Mutations of a nanobody designed against GEO12983p1

The nanobody covered a surface of GEO12983p1, a protein from the melanogaster group of flies, formed mainly by a loop near the amino terminus, the helix that follows it, and leucine-bearing loops farther along the chain. None of these nanobodies was made or assayed, and all structures and effects on binding were computed.

Target sequence: MAQRERKAGVVKRDKADKWNHVETARYFRDLQENEVRTMHYLGLAYVVLSRRPNLQLKVPLSTQNYEDGAIVGAGERGGYALQLLFTCAANYPLARPLVEIVEKRNVSDAFEQVLRKEIDLILEEHLGLQMIVPVVTRLQITLNTEMKRQRF

Starting nanobody: QVQLQESGGGLVQPGSSLRLSCAASGFTFSDYMMAWVRQAPGKGPEWVSSIRGIGGTTWYATSVKGRFSISRDNPSKTLYLQMNSLRPEDSAVYYCARIVIQRGGEGLIYRGQGTQVTVSS

Computed backbone of the complex, before any changes:
Amino acid sequence: MAQRERKAGVVKRDKADKWNHVETARYFRDLQENEVRTMHYLGLAYVVLSRRPNLQLKVPLSTQNYEDGAIVGAGERGGYALQLLFTCAANYPLARPLVEIVEKRNVSDAFEQVLRKEIDLILEEHLGLQMIVPVVTRLQITLNTEMKRQRF
Amino acid sequence: QVQLQESGGGLVQPGSSLRLSCAASGFTFSDYMMAWVRQAPGKGPEWVSSIRGIGGTTWYATSVKGRFSISRDNPSKTLYLQMNSLRPEDSAVYYCARIVIQRGGEGLIYRGQGTQVTVSS
């Protein structure tokens, strides 16, 4: 006879168990690793700065007309470039990553605030799901749209 | 009391299909993101797929995308995993998981007792 049928724990077999610390940490790590693989499959540029203790990524974004080091004449626009620095908590994506805009090129303070507001909206919209891919892809669109608006 | 009961596992040959079910009770099913997680002997848990409570948005691990399909029926409080083109490396105990998202805090993950899937070559 199976001993498991006689134990006082039979009622527990129908009851949901809360994951322990190790199982929970493994789950989040797997989600984070899957997101990095997704970025690779989509052909997005990125650099993994750290996987331990937490995922940290840097993602370059630029417009088509951006040329690093190019000399731009008076009245011309040189395009936009920036780096997004993502620093994830251990329980990402159940918690928002810290997202920093660094190494900005031609991005005014006012435009940066537009980008920051958009990032915040996307993070809230995707809480519990992968967030880095949607932030990267939508901000690329925003940069391109702003580049087009600068044509008179 | 949160209850999650998985079923539908079994021993099958490679290339076969199985459909897992998870009966949920003790909470408002449609309010929660649900997931399938699997665990092979001697390994840590591996995320398989997630689905939002309403709207049906789904996510898949790259190892199963195109072969597995997650779905839910909110009226019957049931979560499903359709597994096609099964491989020996899919062998594991499969757990139904409820994901609780807390703003500014840690999420909580509840799982059932699991159902065994064995794909024998």

Residues were numbered sequentially along each chain, without an antibody numbering scheme. Initially, the nanobody's framework residues Val2 and Arg111 formed backbone hydrogen bonds with target Ala16 and Asp17, while its Val37, Pro45, Trp47 and Thr62 lay along the helix. The variable loops CDR1 and CDR2 met target Leu129, and CDR3 reached target Trp19, Tyr27, Leu94 and Leu127. Each mutant was built from and compared with the incumbent, the best design up to that point.

1. The first mutant had valine in place of Arg52, a CDR2 residue that hydrogen-bonded to the backbone of target Glu125 and rested against Leu129. The mutation was predicted to diminish binding and was dropped. No reliable complex emerged, but a branched, nonpolar side chain may have been a poor neighbor for the target's polar backbone.

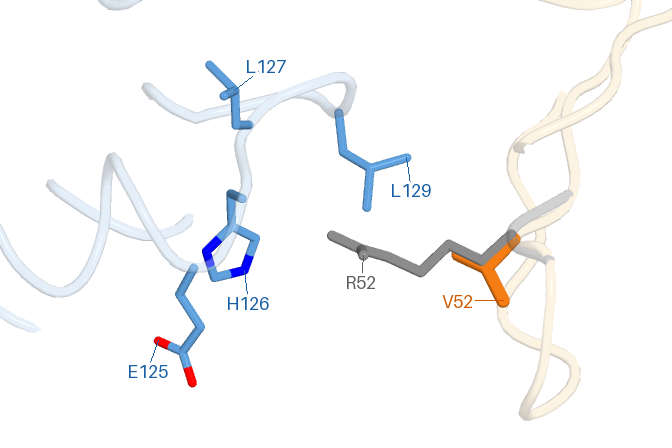
Valine (orange) in place of Arg52 (gray), laid onto the earlier design's pose, with target Glu125, His126, Leu127 and Leu129 in blue. The close-ups each come from a single predicted structure, whose polar contacts are dashed; the text goes by what most predictions agree on, which may be fewer bonds.

2. Lysine was put in place of Arg103, which formed a salt bridge from CDR3 to target Glu124. Predicted binding was about the same, and arginine stayed. The lysine found no lasting partner, while nanobody Glu46 and Trp59 gained contacts with target Asp30 and Pro134, respectively. Either the salt bridge contributed little or these contacts offset its loss.

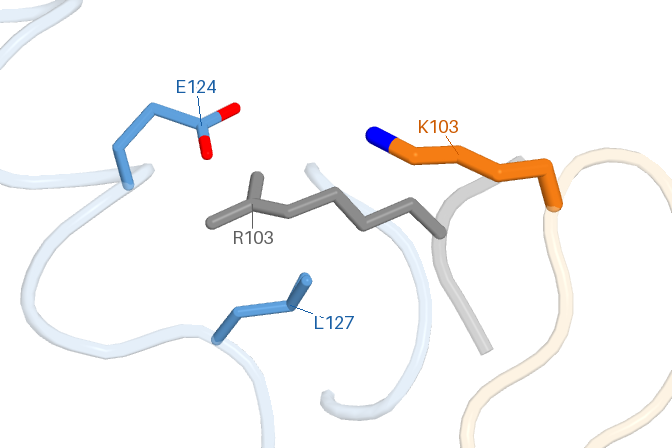
Lysine in place of Arg103, with target Glu124 and Leu127.

3. Asparagine went in place of Leu108, a CDR3 residue with no persistent target contact. This was predicted to boost binding, and the mutant became the incumbent. Asn108 lay against target Lys18 and hydrogen-bonded to it, suggesting that an amide suited this charged neighbor better than a hydrocarbon. Elsewhere, nanobody Trp47 reached target Gln130, and nanobody Ile99 left target Tyr27.

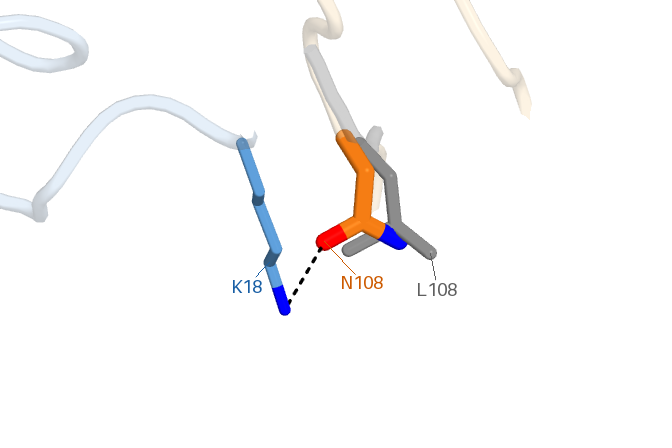
Asparagine in place of Leu108, with target Lys18.

4. In CDR1, isoleucine stood in place of Met33, which had rested on target Gly128 and Leu129. A boost in binding was predicted, and Ile33 was carried forward with Asn108. Isoleucine touched the same residues, so the contacts did not explain the gain, although a stiffer hydrophobic side chain may have fitted this loop at less cost in mobility.

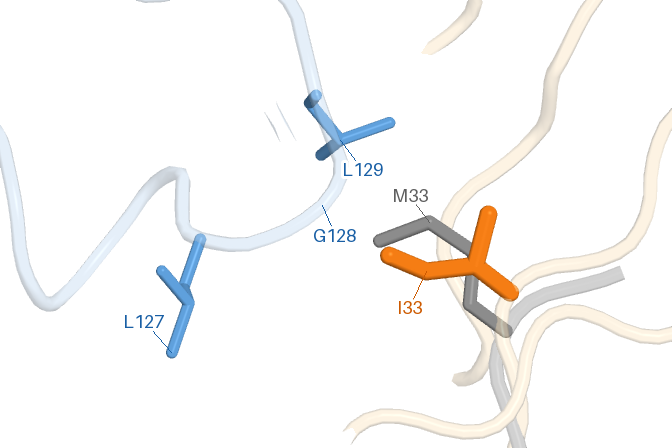
Isoleucine in place of Met33, with target Leu127, Gly128 and Leu129.

5. Asparagine was introduced in place of Arg52, which still engaged the target's Glu125 backbone and Leu129. The mutation was predicted to leave binding essentially unchanged and was not adopted. Asn52 lacked the hydrogen bond and only grazed Leu129. Neighbors may have compensated: nanobody Thr57 settled on target Leu129, and nanobody Trp59 exchanged target His126 for Val133.

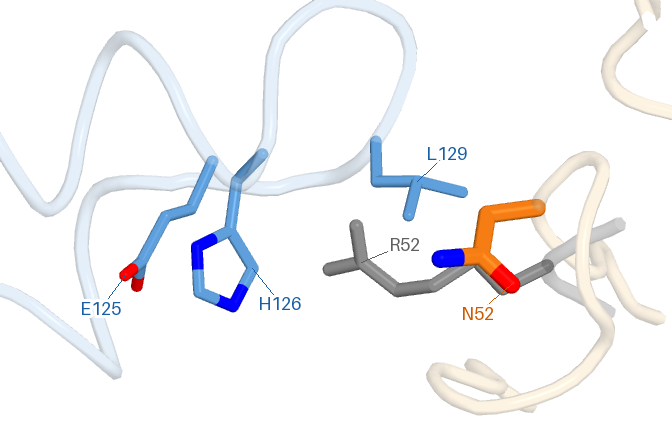
Asparagine in place of Arg52, with target Glu125, His126 and Leu129.

6. The next mutant carried valine in place of Gly107, a CDR3 residue that just brushed target Leu94. It was predicted to diminish binding sharply and was discarded. The nanobody could not be placed with confidence. The loop possibly depended on glycine's small size, or on backbone angles that other residues adopt poorly.

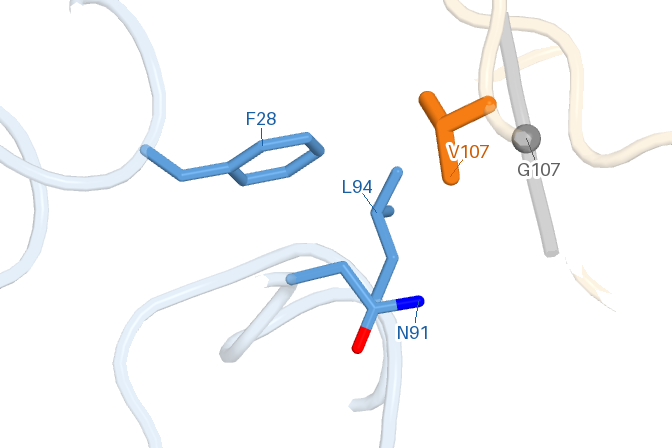
Valine in place of Gly107, with target Phe28, Asn91 and Leu94.

7. Threonine was tried in place of Ile109 in CDR3, which paired its backbone with that of target Trp19 and nestled among Trp19, Tyr27 and Phe28. Predicted binding was greatly diminished, so isoleucine remained. No dependable structure resulted. Threonine is branched like isoleucine but smaller and polar, so this aromatic cluster probably needed a substantial hydrophobic partner.

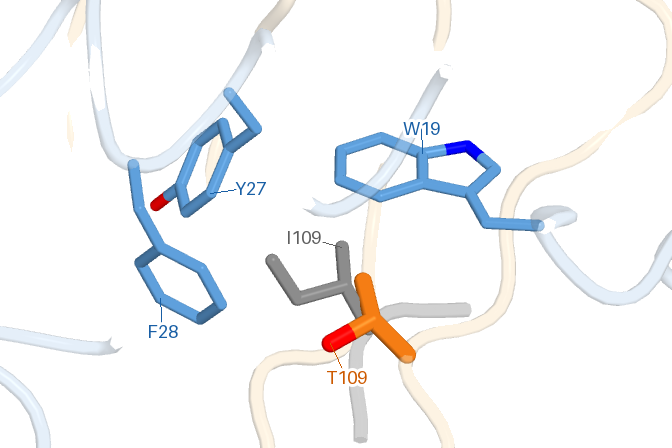
Threonine in place of Ile109, with target Trp19, Tyr27 and Phe28.

8. Two mutations came together: phenylalanine in place of Ile33, which contacted target Gly128 and Leu129, and lysine in place of Gly107, which skimmed target Leu94. The pair was predicted to diminish binding, and neither was kept. Phe33 extended to target Leu127, whereas Lys107 made no stable contact. Among other shifts, nanobody Arg103 regained its salt bridge and nanobody Gly105 lost a hydrogen bond to target Asn91. Either the bulkier ring or a disturbed CDR3 could have been responsible.

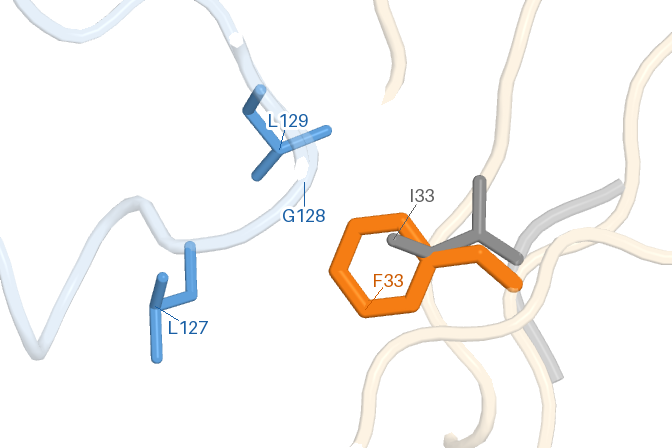
Phenylalanine in place of Ile33, with target Leu127, Gly128 and Leu129.

9. Proline was put in place of Gln102, a CDR3 residue without a regular partner on the target. The incumbent held, because this mutation was predicted to diminish binding. Pro102 and nanobody Ile99 now touched target Leu94, but nanobody Ile101 no longer did, and framework Gln113 lost its hydrogen bond to target Asp17. Proline's constrained backbone may have bent the loop unfavorably.

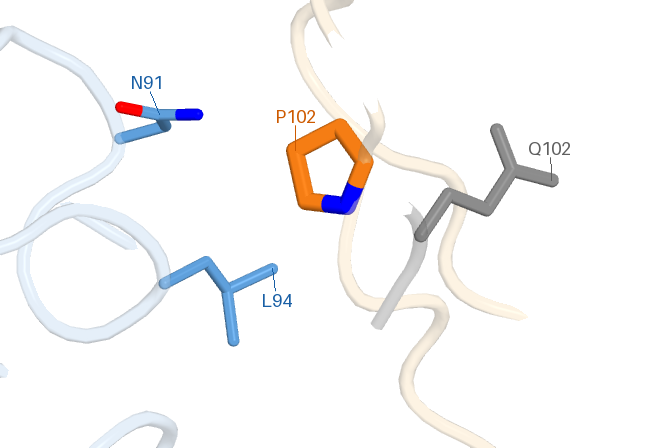
Proline in place of Gln102, with target Asn91 and Leu94.

10. In CDR2, aspartate went in place of Ser50, which lightly touched target Tyr27 and Leu129. This was predicted to diminish binding severely, and serine was retained. No trustworthy arrangement of the complex was obtained. Burying a negative charge between aromatic and aliphatic side chains was a plausible cause.

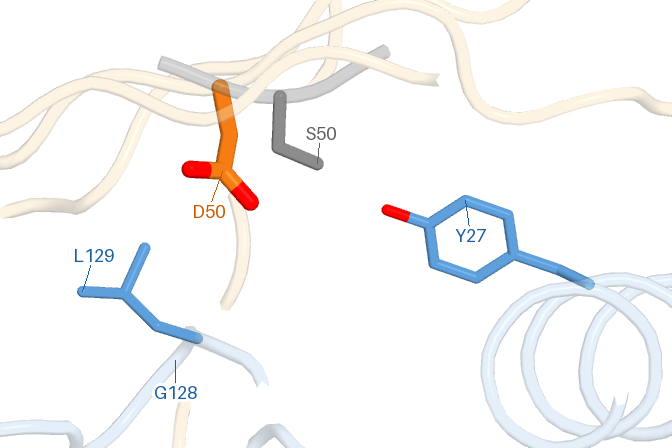
Aspartate in place of Ser50, with target Tyr27, Gly128 and Leu129.

11. Serine was tried in place of Ile33, the CDR1 residue lying on target Gly128 and Leu129. Diminished binding was predicted, and the mutant was set aside. Ser33 still reached Leu129 but lost Gly128, suggesting that a small polar side chain covered too little of this nonpolar patch.

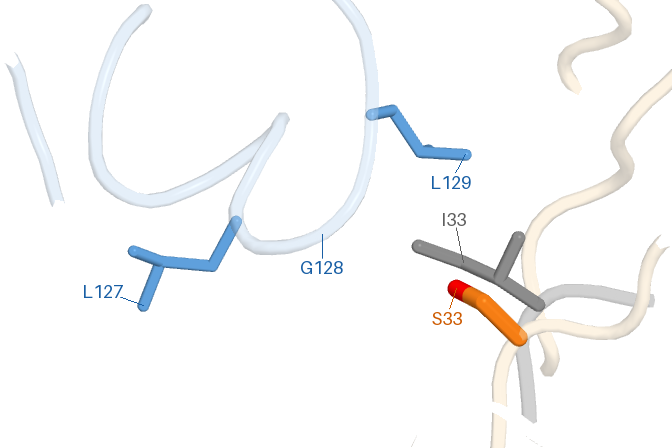
Serine in place of Ile33, with target Leu127, Gly128 and Leu129.

12. This mutant had lysine in place of both Asp31, a CDR1 residue with no consistent contact, and Arg52, which met the target's Glu125 backbone and Leu129. Binding was predicted to stay much as it was, and the incumbent stood. Lys31 remained unengaged, while Lys52 reproduced arginine's hydrogen bond and packing, presumably because it too is long and positively charged.

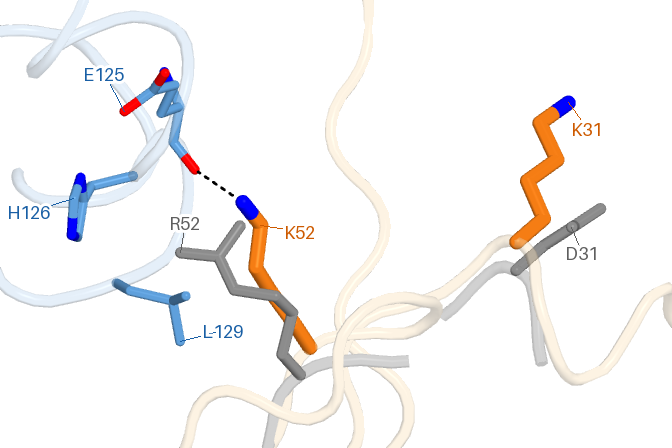
Lysines in place of Arg52 and Asp31, with target Glu125, His126 and Leu129.

13. Asparagine in place of Arg52, the partner of target Glu125 and Leu129, was combined with aspartate in place of Gly105, whose backbone hydrogen-bonded from CDR3 to target Asn91. Together they were predicted to boost binding, and both entered the incumbent. Contacts around Asn52 shifted as in mutant 5, and Asp105 had no lasting target contact. Since Asn52 alone had been neutral, the gain apparently required the mutation at 105, by itself or in combination. The contacts did not show why.

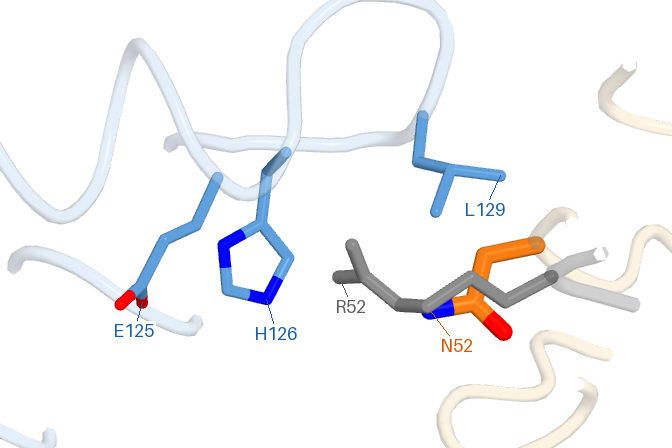
Asparagine in place of Arg52, with target Glu125, His126 and Leu129.

14. Methionine was introduced in place of Gly107, which now made glancing contact with target Thr24 and Leu94. The mutation was predicted to diminish binding drastically and was rejected. The complex was again poorly defined. With a flexible side chain faring as badly as valine, branching alone seemed an unlikely explanation, and a need for glycine itself more likely.

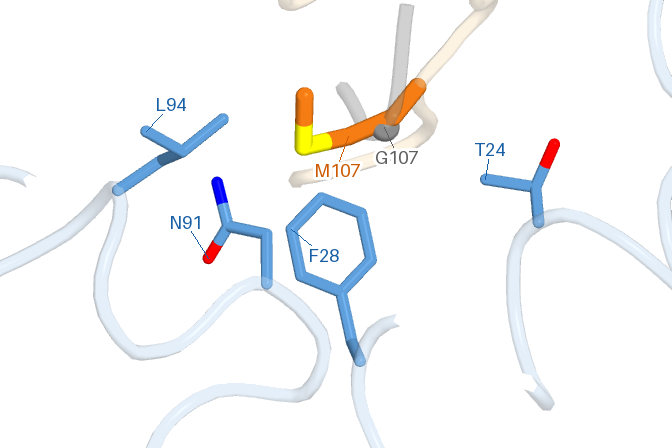
Methionine in place of Gly107, with target Thr24, Phe28, Asn91 and Leu94.

15. Tryptophan in place of Ala35 in CDR1 accompanied threonine in place of Trp59 in CDR2. The alanine had grazed target Tyr27, and Trp59 had covered target Leu129, Gln130, Val133 and Pro134. Greatly diminished binding was predicted, and both mutations were dropped. No credible pose was found. Crowding at 35 and lost packing at 59 were both possible, and their effects could not be separated.

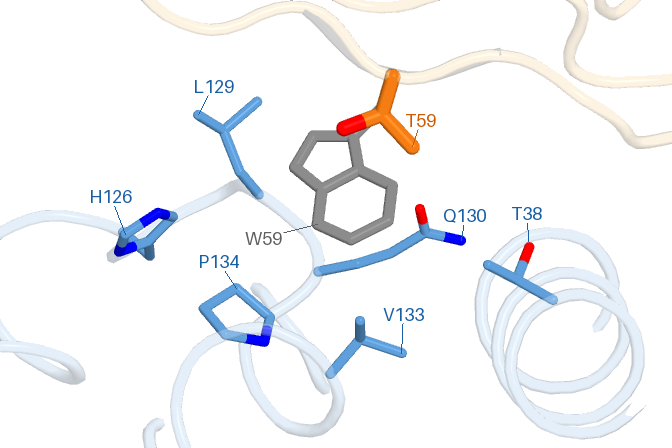
Threonine in place of Trp59, laid onto the earlier design's pose, with target Leu129, Gln130, Val133 and Pro134.

16. Proline went in place of Asp105, which had no steady partner on the target. Predicted binding hardly moved, and aspartate stayed. Pro105 was likewise unengaged, although framework Pro45 lost target Trp19 and Glu23, and framework Thr62 traded a hydrogen bond to target Arg37 for contact with Thr38. Negative charge at 105 thus seemed unnecessary, and the earlier gain may have come from replacing a flexible glycine.

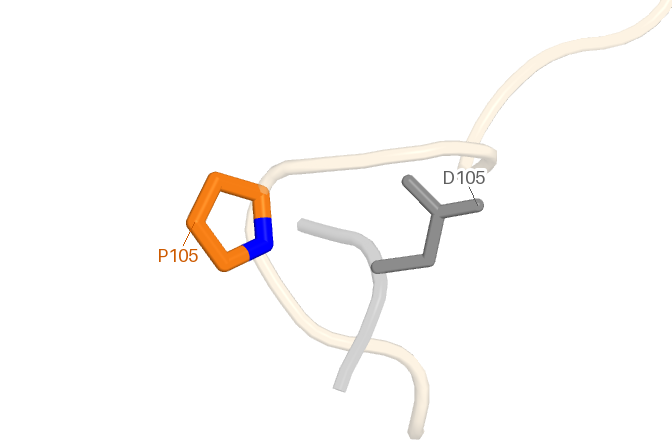
Proline in place of Asp105, with the old nanobody laid onto the new pose and no target residue near enough to draw.

17. Arginine was put in place of Trp59, which spread across target Leu129, Gln130, Val133 and Pro134. This was predicted to boost binding, and the mutant became the incumbent. Arg59 still lay against Leu129 and Gln130 and added hydrogen bonds to target His126 and the Gln130 backbone, while nanobody Ile99 regained target Leu94. Arginine's aliphatic stem probably preserved enough packing while its tip satisfied polar groups that the ring had not.

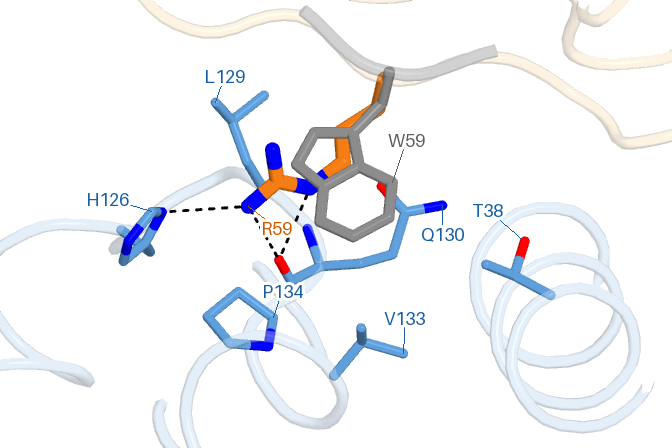
Arginine in place of Trp59, with target His126, Leu129, Gln130, Val133 and Pro134.

Mutant 17 was the best design overall and was predicted to bind far better than the starting nanobody. It carried Ile33, Asn52, Arg59, Asp105 and Asn108. Its interface was modelled with confidence, although the hydrogen bond from Asn108 to target Lys18 was no longer among its persistent contacts.

Final nanobody: QVQLQESGGGLVQPGSSLRLSCAASGFTFSDYIMAWVRQAPGKGPEWVSSINGIGGTTRYATSVKGRFSISRDNPSKTLYLQMNSLRPEDSAVYYCARIVIQRGDEGNIYRGQGTQVTVSS

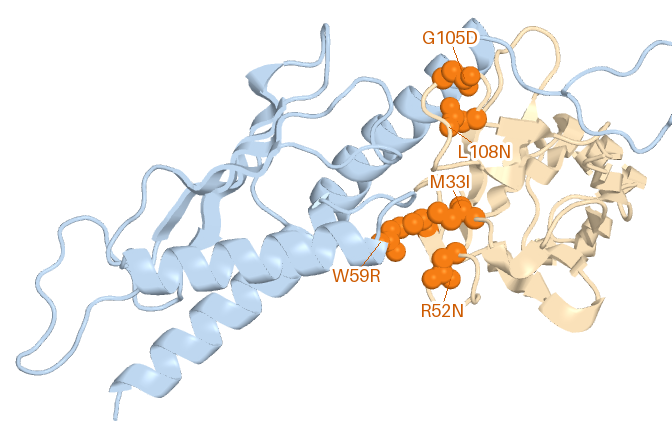
The final complex, with the target in pale blue, the nanobody in pale orange and the side chains that differ from the start as orange spheres.

The predictions favored a binder with hydrophobic side chains on two patches: Ile109 against target Trp19 and Tyr27, and the medium-sized Ile33 on target Gly128 and Leu129. Beside the second patch they favored arginine at binder position 59, which both packed and donated hydrogen bonds. The framework supplied backbone pairing with the target loop from Asp14 to Asp17 and set its Trp47 against the helix, though these positions were never varied. In the supporting positions of the binder, the predictions favored a polar residue at 52, asparagine at 108, glycine at 107 and, alongside Asn52, aspartate or proline at 105. They argued against small polar residues at 33 or 109, aspartate at 50, valine at 52, proline at 102, and tryptophan at 35 paired with threonine at 59.